The target is a YgiT-type zinc finger domain-containing protein from Ignavibacteria.

Target sequence: MECLKCYNDMYLHYVELKIEREDYNLELKKIPGYVCTECKETYIEEDEMSKIFETVEGLDKNINNIKQKKL

Starting nanobody (VHH), numbered sequentially along the chain: QVQLQESGGGLVQSGGSLRLSCAASRNIDSFTHFGWYRQAPGNQRELVASISSGGRTYYVDSVKGRFTISRDIAENTVYLQMNSLNPEDTAVYYCKGLIRFGSASVQYWGKGTQVTVSS

Predicted starting complex, target first:
Amino acid sequence: MECLKCYNDMYLHYVELKIEREDYNLELKKIPGYVCTECKETYIEEDEMSKIFETVEGLDKNINNIKQKKL
Amino acid sequence: QVQLQESGGGLVQSGGSLRLSCAASRNIDSFTHFGWYRQAPGNQRELVASISSGGRTYYVDSVKGRFTISRDIAENTVYLQMNSLNPEDTAVYYCKGLIRFGSASVQYWGKGTQVTVSS
């Protein structure tokens, strides 16, 4: 599979996913993904990412509820 | 959810033309890149052409001068114009899109459309 940025080969490996949100930062380790040998771009398949999206959505919702109730 | 759907495949004689379409369920401006890949029976899926959000295009050597990738933001669609087709172009053609998320990109695939070029 070729990288869409630099067109070099990508290899399957565990990657680190860093997500910056308004109210928190999240760092996920050992996510299965593809890494470009040259430009180091990281691709994660839709199936893996769907679980991560649910987690982030849950965090956003819970934090918003906390902020509403404290004042 | 993000969905990509290819269309425009079919049977065509050698020397003919086809235009493939990839319709996105989300605004195509939200994708950083689109690519067309193809897979012939018994082969690995291979890159054919790509386009970045800035409009930069890339083509593999075997299709340069014959294929053109483009996008239409108003129609939310990416196209692959295929001219001067030959039997070696016979494959299932797949659309792929990338959306940036944090330090990585999520890749989304269409279900594919068959292109068959007869001699």

All structures here are computed, and every effect on binding is a prediction drawn from them, not a measurement.

## Round 1

Ala104Val + Ser105Ile, both in the binder's CDR3, is expected to help. Ala104 lay against the target's Thr42 and Ile44, whereas valine reaches Leu17 and Ile44. Ile105 keeps the serine's backbone hydrogen bonds to target Thr42 and Ile44 and its contact with Tyr43, and adds Glu41.

Both new residues are β-branched and hydrophobic, which plausibly suits a segment that pairs with a target strand. The pair is carried forward as the working design.

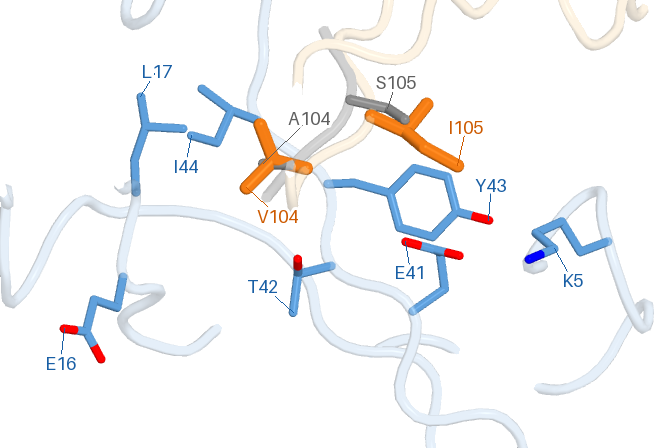
Ser105Ile and Ala104Val near target Leu17, Thr42, Tyr43 and Ile44, with old side chains in gray, new ones in orange and target residues in blue. Each close-up shows one of several predicted models, with close polar atoms joined by dashes; only those that persist from model to model count as bonds in the text.

## Round 2

With Phe101Tyr + Gln107Met in CDR3, the modelled interface improves. Gln107 touched the target's Tyr43 and hydrogen-bonded to Glu45. Methionine gives up that bond but spreads across Met1, Tyr34, Tyr43 and Glu45, keeping the backbone bonds to Ile44 and Glu46. Tyr101 still meets target Met49 and Phe53, though it loses Ile19.

A flexible, nonpolar chain beside two tyrosine rings is a likely source of the gain, but neither substitution is tested alone. Both join the working design.

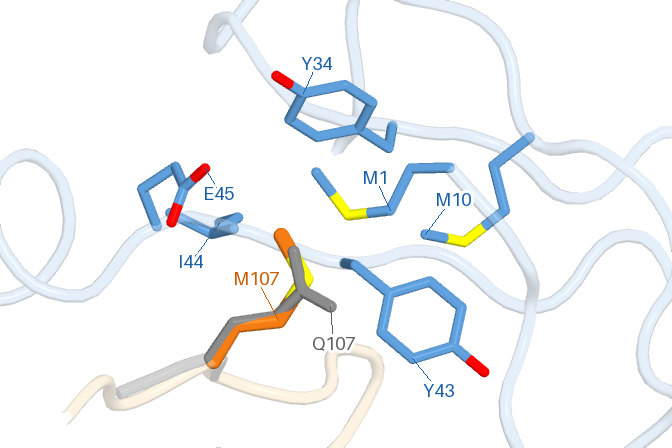
Gln107Met among target Met1, Tyr34, Tyr43 and Glu45.

## Round 3

His33Val + Leu98Trp + Val106His, spanning CDR1 and CDR3, is predicted to destabilize the complex greatly. The binder shifts to a different pose. His33 had held the target's Leu4 and Lys5, Leu98 had touched Leu4 and Tyr43, and Val106 had met Glu46 and Met49. Now Val33 sits by Phe53, Trp98 by Phe53, Val56 and Glu57, and His106 bonds to Glu20.

Changing two of the residues around target Leu4 may remove an anchor that the new contacts cannot replace. The working design is unchanged.

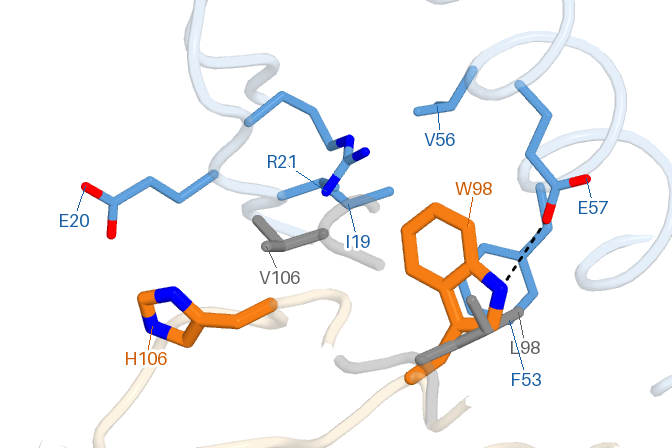
Leu98Trp and Val106His near target Glu20, Phe53, Val56 and Glu57, with the old binder laid onto the new pose.

## Round 4

Arg100Tyr + Tyr108Trp, both in CDR3, gives a poorer predicted binder. Arg100 formed a salt bridge with the target's Glu41, although it also sat near the positive Lys5. Tyrosine trades both for a hydrogen bond to Lys5. Trp108 keeps the contact with target Glu46 and adds Phe53.

The salt bridge may be worth more than these gains, though the binder's His33 and Ser50 also lose hydrogen bonds. Neither substitution is kept.

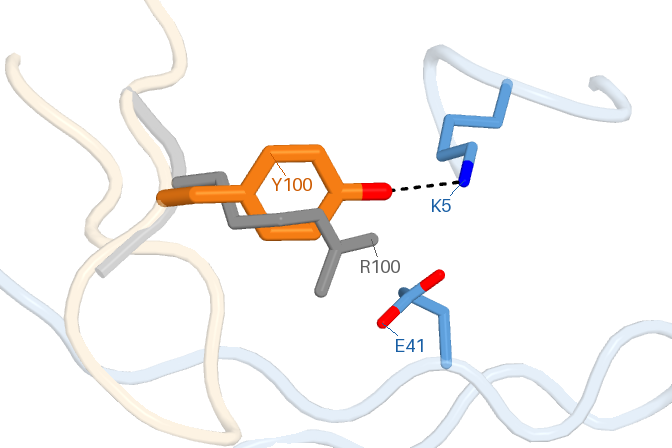
Arg100Tyr beside target Lys5 and Glu41.

## Round 5

Tyr58Leu + Tyr101Leu, in CDR2 and CDR3 respectively, is inferior by the score. Leu58 still touches the target's Tyr7, and Leu101 still touches Met49 and Phe53. With the same partners, the direct contacts do not explain the decline. Flat rings may fit these aromatic neighbours better than leucine does. Both tyrosines stay.

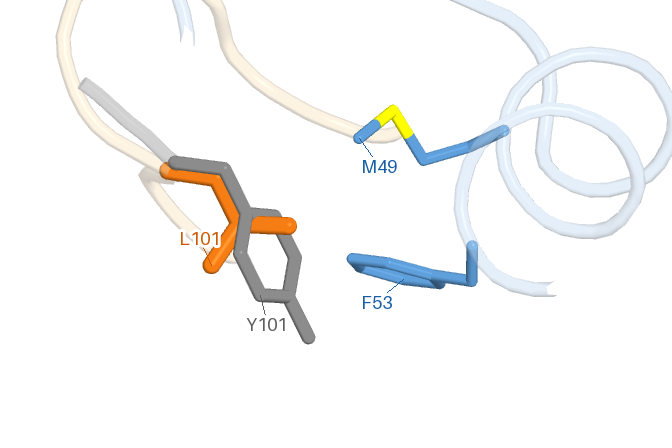
Tyr101Leu next to target Met49 and Phe53.

## Round 6

Phe34Thr in CDR1 + Tyr58Phe in CDR2 is expected to hurt. Binder position 34 only grazes the target's Leu4 before and after, and Phe58 meets Tyr7 as the tyrosine did. Nearby, the binder's His33 and Ser50 lose their hydrogen bonds to Leu4 and Tyr7.

Phe34 may support the nanobody's own fold, which would make the effect indirect. The pair is discarded.

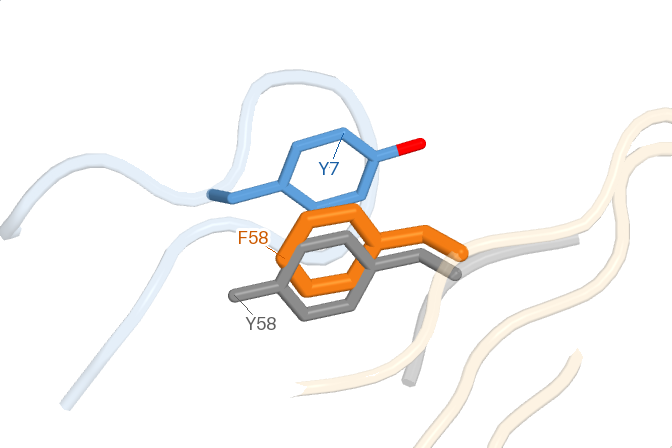
Tyr58Phe against target Tyr7.

## Round 7

Phe34Tyr + Ser50Asn + Tyr108Arg, one in each CDR, is far inferior by the score. The variant cannot be placed reliably on the target, so there are no new contacts to interpret. Beforehand, Phe34 brushed the target's Leu4, Ser50 touched Leu4 and hydrogen-bonded to Tyr7, and Tyr108 rested against Glu46. Any of the three changes could be responsible, and none is retained.

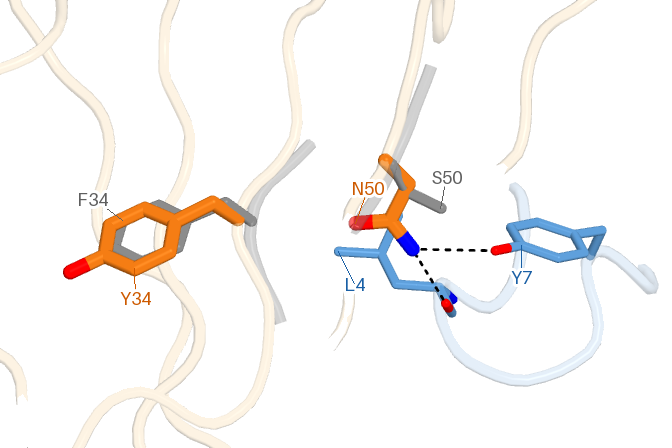
Ser50Asn and Phe34Tyr, shown with target Leu4 and Tyr7.

## Round 8

Tyr58His in CDR2 + Gly102Ser + Val106Ile in CDR3 is predicted to stabilize the complex. His58 keeps a ring against the target's Tyr7. Gly102 had no consistent partner, whereas serine hydrogen-bonds to the backbone of target Lys18. Ile106 holds the valine's contacts with Glu46 and Met49 and extends to Phe53, while binder Tyr101 picks up Leu17 and Ile19.

Together these changes appear to fill the hydrophobic patch between the target's strand and helix more fully. All three enter the working design.

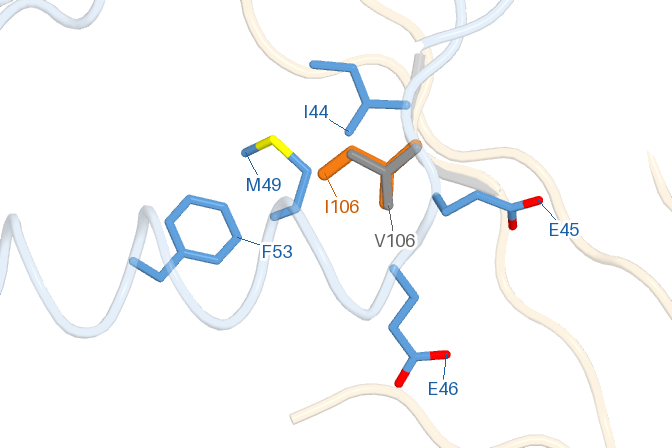
Val106Ile alongside target Glu46, Met49 and Phe53.

## Round 9

Under Arg100Val + Tyr101Leu + Ile106Val, all in CDR3, the modelled interface deteriorates sharply. Val100 has no lasting contact, so the salt bridge to the target's Glu41 is gone. Leu101 keeps Met49 and Phe53 but loses Leu17 and Ile19, and Val106 falls short of Phe53.

Each side chain shrinks, probably leaving the hydrophobic patch underfilled as well as removing a charge pair. The set is dropped.

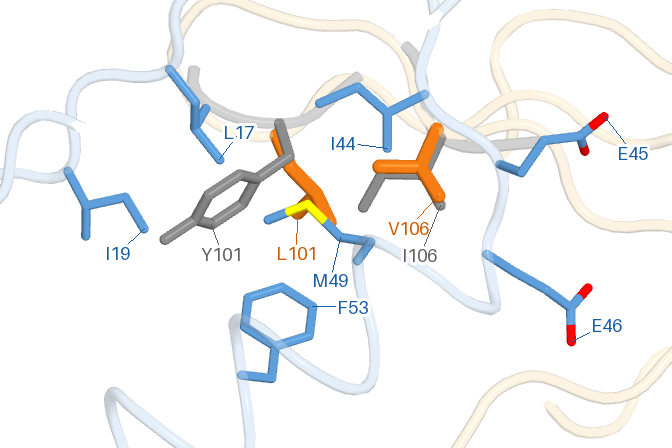
Ile106Val and Tyr101Leu near target Leu17, Ile19, Met49 and Phe53.

## Round 10

Gly35Arg in CDR1 + Leu98Met in CDR3 makes a much poorer predicted binder. Gly35 was at the fringe of the target's Leu4, and arginine makes only glancing contact with Cys3, Leu4 and Tyr7. Met98 loses the leucine's hold on Leu4 and Tyr43, and binder His33 loses its bond to the Leu4 backbone.

A long, charged side chain may crowd the space around Leu4, and methionine may lack the shape to bridge Leu4 and Tyr43. The working design stands.

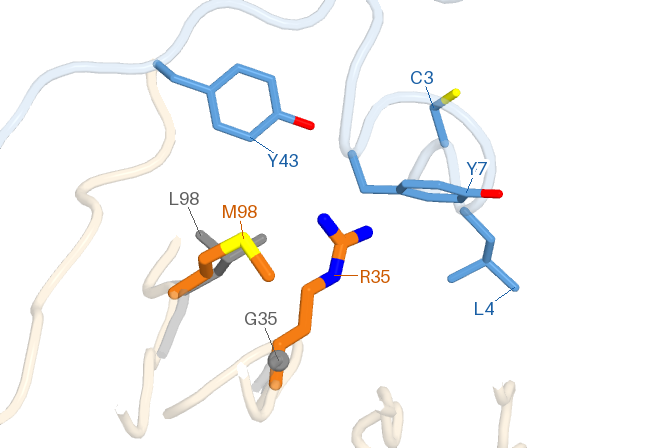
Gly35Arg and Leu98Met around target Cys3, Leu4, Tyr7 and Tyr43.

## Round 11

His58Ile in CDR2 + Ile106Leu in CDR3 is expected to hurt badly. Ile58 still touches the target's Tyr7, but without a ring. Leu106 keeps Met49 and Phe53 and loses Glu46.

Moving the branch away from the backbone may fit the target's helix less well, although these modest contact changes do not account for so large a drop. His58 and Ile106 remain.

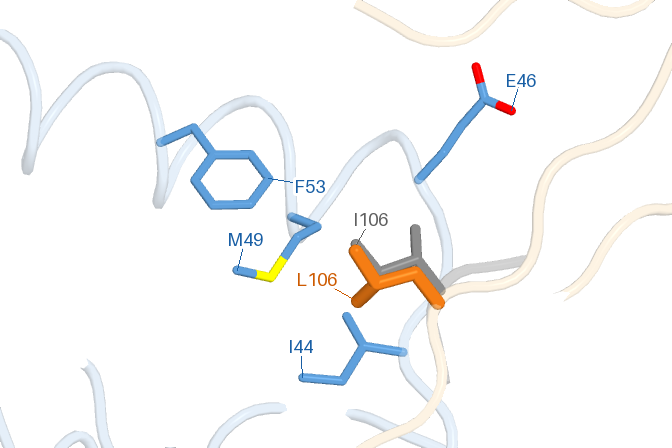
Ile106Leu facing target Glu46, Met49 and Phe53.

## Round 12

Ser50Tyr in CDR2 + Ile105Leu in CDR3 is predicted to destabilize the complex. Tyr50 touches the target's Leu4 and Tyr7 but lacks the serine's hydrogen bond to Tyr7. Leu105 retains the backbone pairing and the contacts with Glu41 and Tyr43, and adds Lys5.

The cost could come from extra bulk and a lost bond at position 50, or from leucine's weaker preference for strands. Neither is adopted.

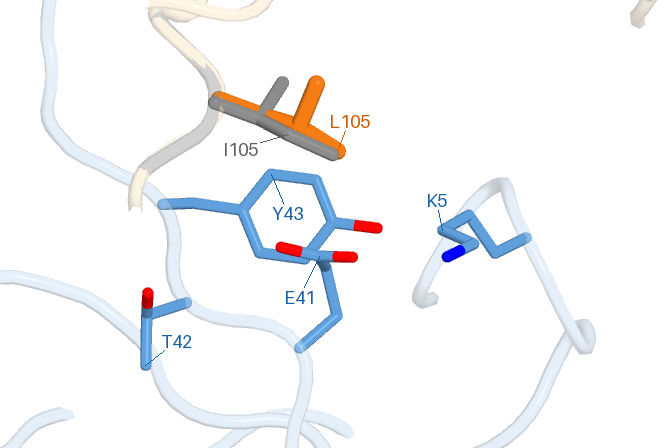
Ile105Leu near target Lys5, Glu41, Thr42 and Tyr43.

## Round 13

With Ser50Asp in CDR2 + Tyr101Arg in CDR3, the modelled interface deteriorates. Asp50 preserves the contact with the target's Leu4 and the bond to Tyr7, but brings a charge next to them. Tyr101 covered Leu17, Ile19, Met49 and Phe53, whereas arginine only skims Phe53.

That nonpolar patch offers nothing to balance a positive charge, making Arg101 the likelier cause. The working design stays as it is.

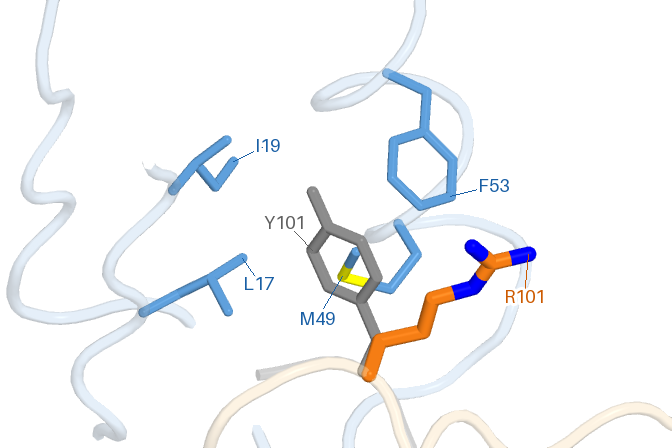
Tyr101Arg by target Leu17, Ile19, Met49 and Phe53.

## Round 14

Ile106Leu + Tyr108Asn, both in CDR3, yields a poorer predicted binder. Of the isoleucine's target partners, Glu46, Met49 and Phe53, leucine now keeps only Met49. Asn108 still reaches Glu46 with a smaller side chain, and binder Tyr101 slips off Ile19.

As in round 11, leucine covers less of the helix, which suggests that shape matters at position 106 even when size is equal. The pair is set aside.

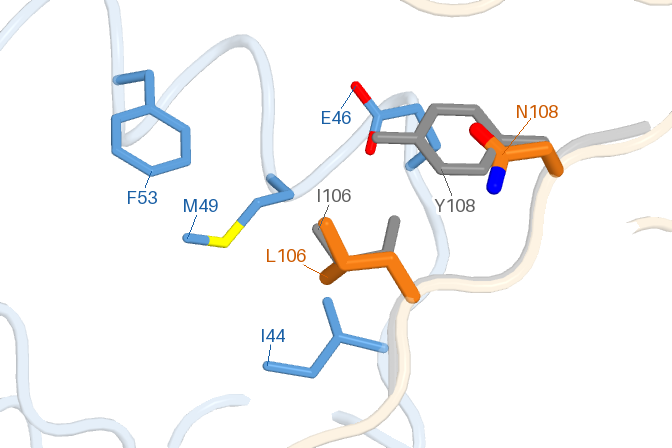
Ile106Leu and Tyr108Asn beside target Glu46, Met49 and Phe53.

## Round 15

Tyr101Arg + Tyr108Arg in CDR3 is predicted to destabilize the complex severely. Arg108 adds a salt bridge to the existing contact with the target's Glu46. Arg101, however, abandons Leu17, Ile19, Met49 and Phe53 entirely, and several binder contacts with Leu4 disappear.

A new charge pair seems unable to make up for the lost hydrophobic contact. Both tyrosines are retained.

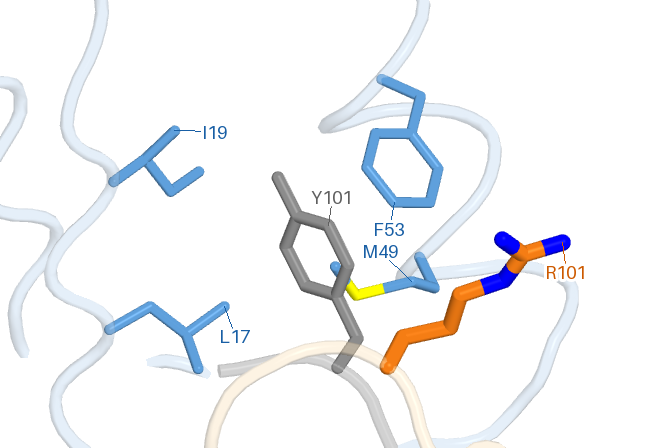
Tyr101Arg, shown with target Leu17, Ile19, Met49 and Phe53.

## Round 16

Tyr101Trp + Met107Trp in CDR3 is much inferior by the score. Trp101 has the same target partners as the tyrosine. Trp107 keeps Tyr34, Tyr43, Glu45 and the backbone pairing, and also reaches Met1 and Met10.

These contacts give no reason for the drop. The bulky rings may displace their neighbours, since binder Leu98 loses Tyr43 and Ser103 loses its bond to the Glu16 backbone. Neither tryptophan is kept.

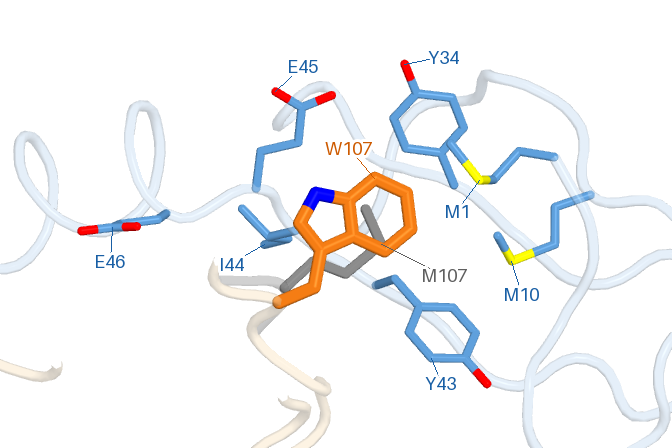
Met107Trp among target Met1, Met10, Tyr34, Tyr43 and Glu45.

## Round 17

Leu98Ala + Tyr108Lys in CDR3 is expected to hurt greatly. Lys108 forms a salt bridge with the target's Glu46, where the tyrosine only made contact. Ala98 loses Tyr43 and scarcely reaches Leu4, and the binder's His33, Leu47 and Ser50 lose interactions with Leu4 too.

Removing the leucine probably opens a gap that the salt bridge cannot offset. The pair is not carried forward.

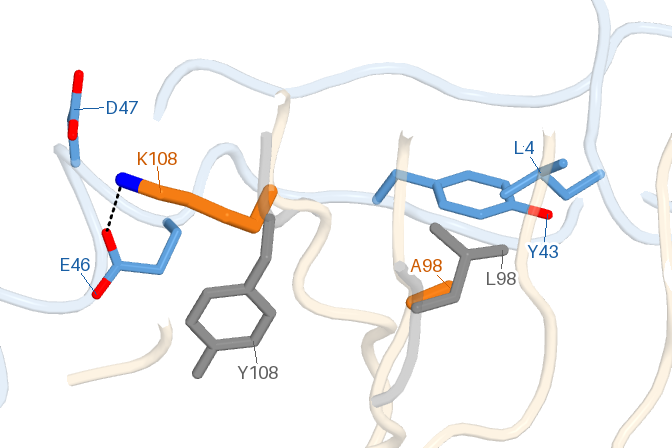
Tyr108Lys and Leu98Ala with target Leu4, Tyr43 and Glu46.

## The resulting design

The best design is the one from round 8. It carries Tyr58His + Phe101Tyr + Gly102Ser + Ala104Val + Ser105Ile + Val106Ile + Gln107Met and is a far better predicted binder than the start, with a confidently modelled interface.

Final sequence: QVQLQESGGGLVQSGGSLRLSCAASRNIDSFTHFGWYRQAPGNQRELVASISSGGRTHYVDSVKGRFTISRDIAENTVYLQMNSLNPEDTAVYYCKGLIRYSSVIIMYWGKGTQVTVSS

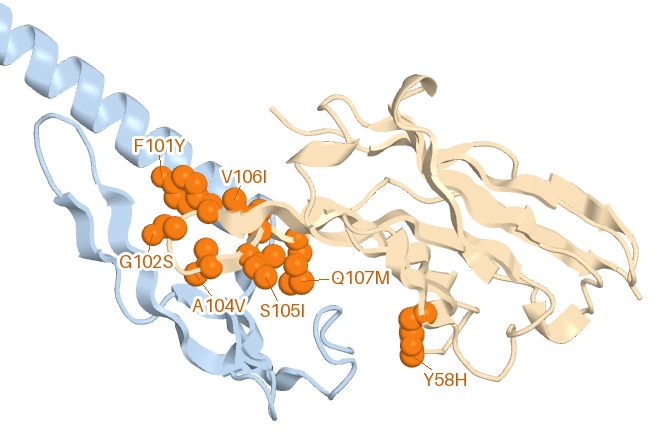
The whole final complex, with the target in pale blue, the binder in pale orange and side chains that differ from the start as orange spheres.

## What the target wants

The predictions favor a CDR3 that pairs its backbone with target Thr42, Ile44 and Glu46. The preferred side chains are β-branched and hydrophobic at binder positions 104 to 106 (Val, Ile, Ile), followed by a flexible methionine at 107. Tyr101 and Ile106 together cover the target's Leu17, Ile19, Met49 and Phe53, while Ser102 and Ser103 bond to the backbone of the neighbouring strand. Arg100 supplies a salt bridge to target Glu41.

Around the target's Leu4 and Tyr7, the models favor keeping binder His33, Phe34, Gly35, Leu47, a small Ser50 and Leu98, with histidine at 58 against Tyr7.

Most substitutions are only seen in combination, so individual blame is tentative. The predictions nevertheless argue against charge or leucine at 101, leucine at 106, paired tryptophans at 101 and 107, and replacing Leu98 or Arg100. No variant that replaces Tyr108 comes out ahead, even when it gains a salt bridge to target Glu46.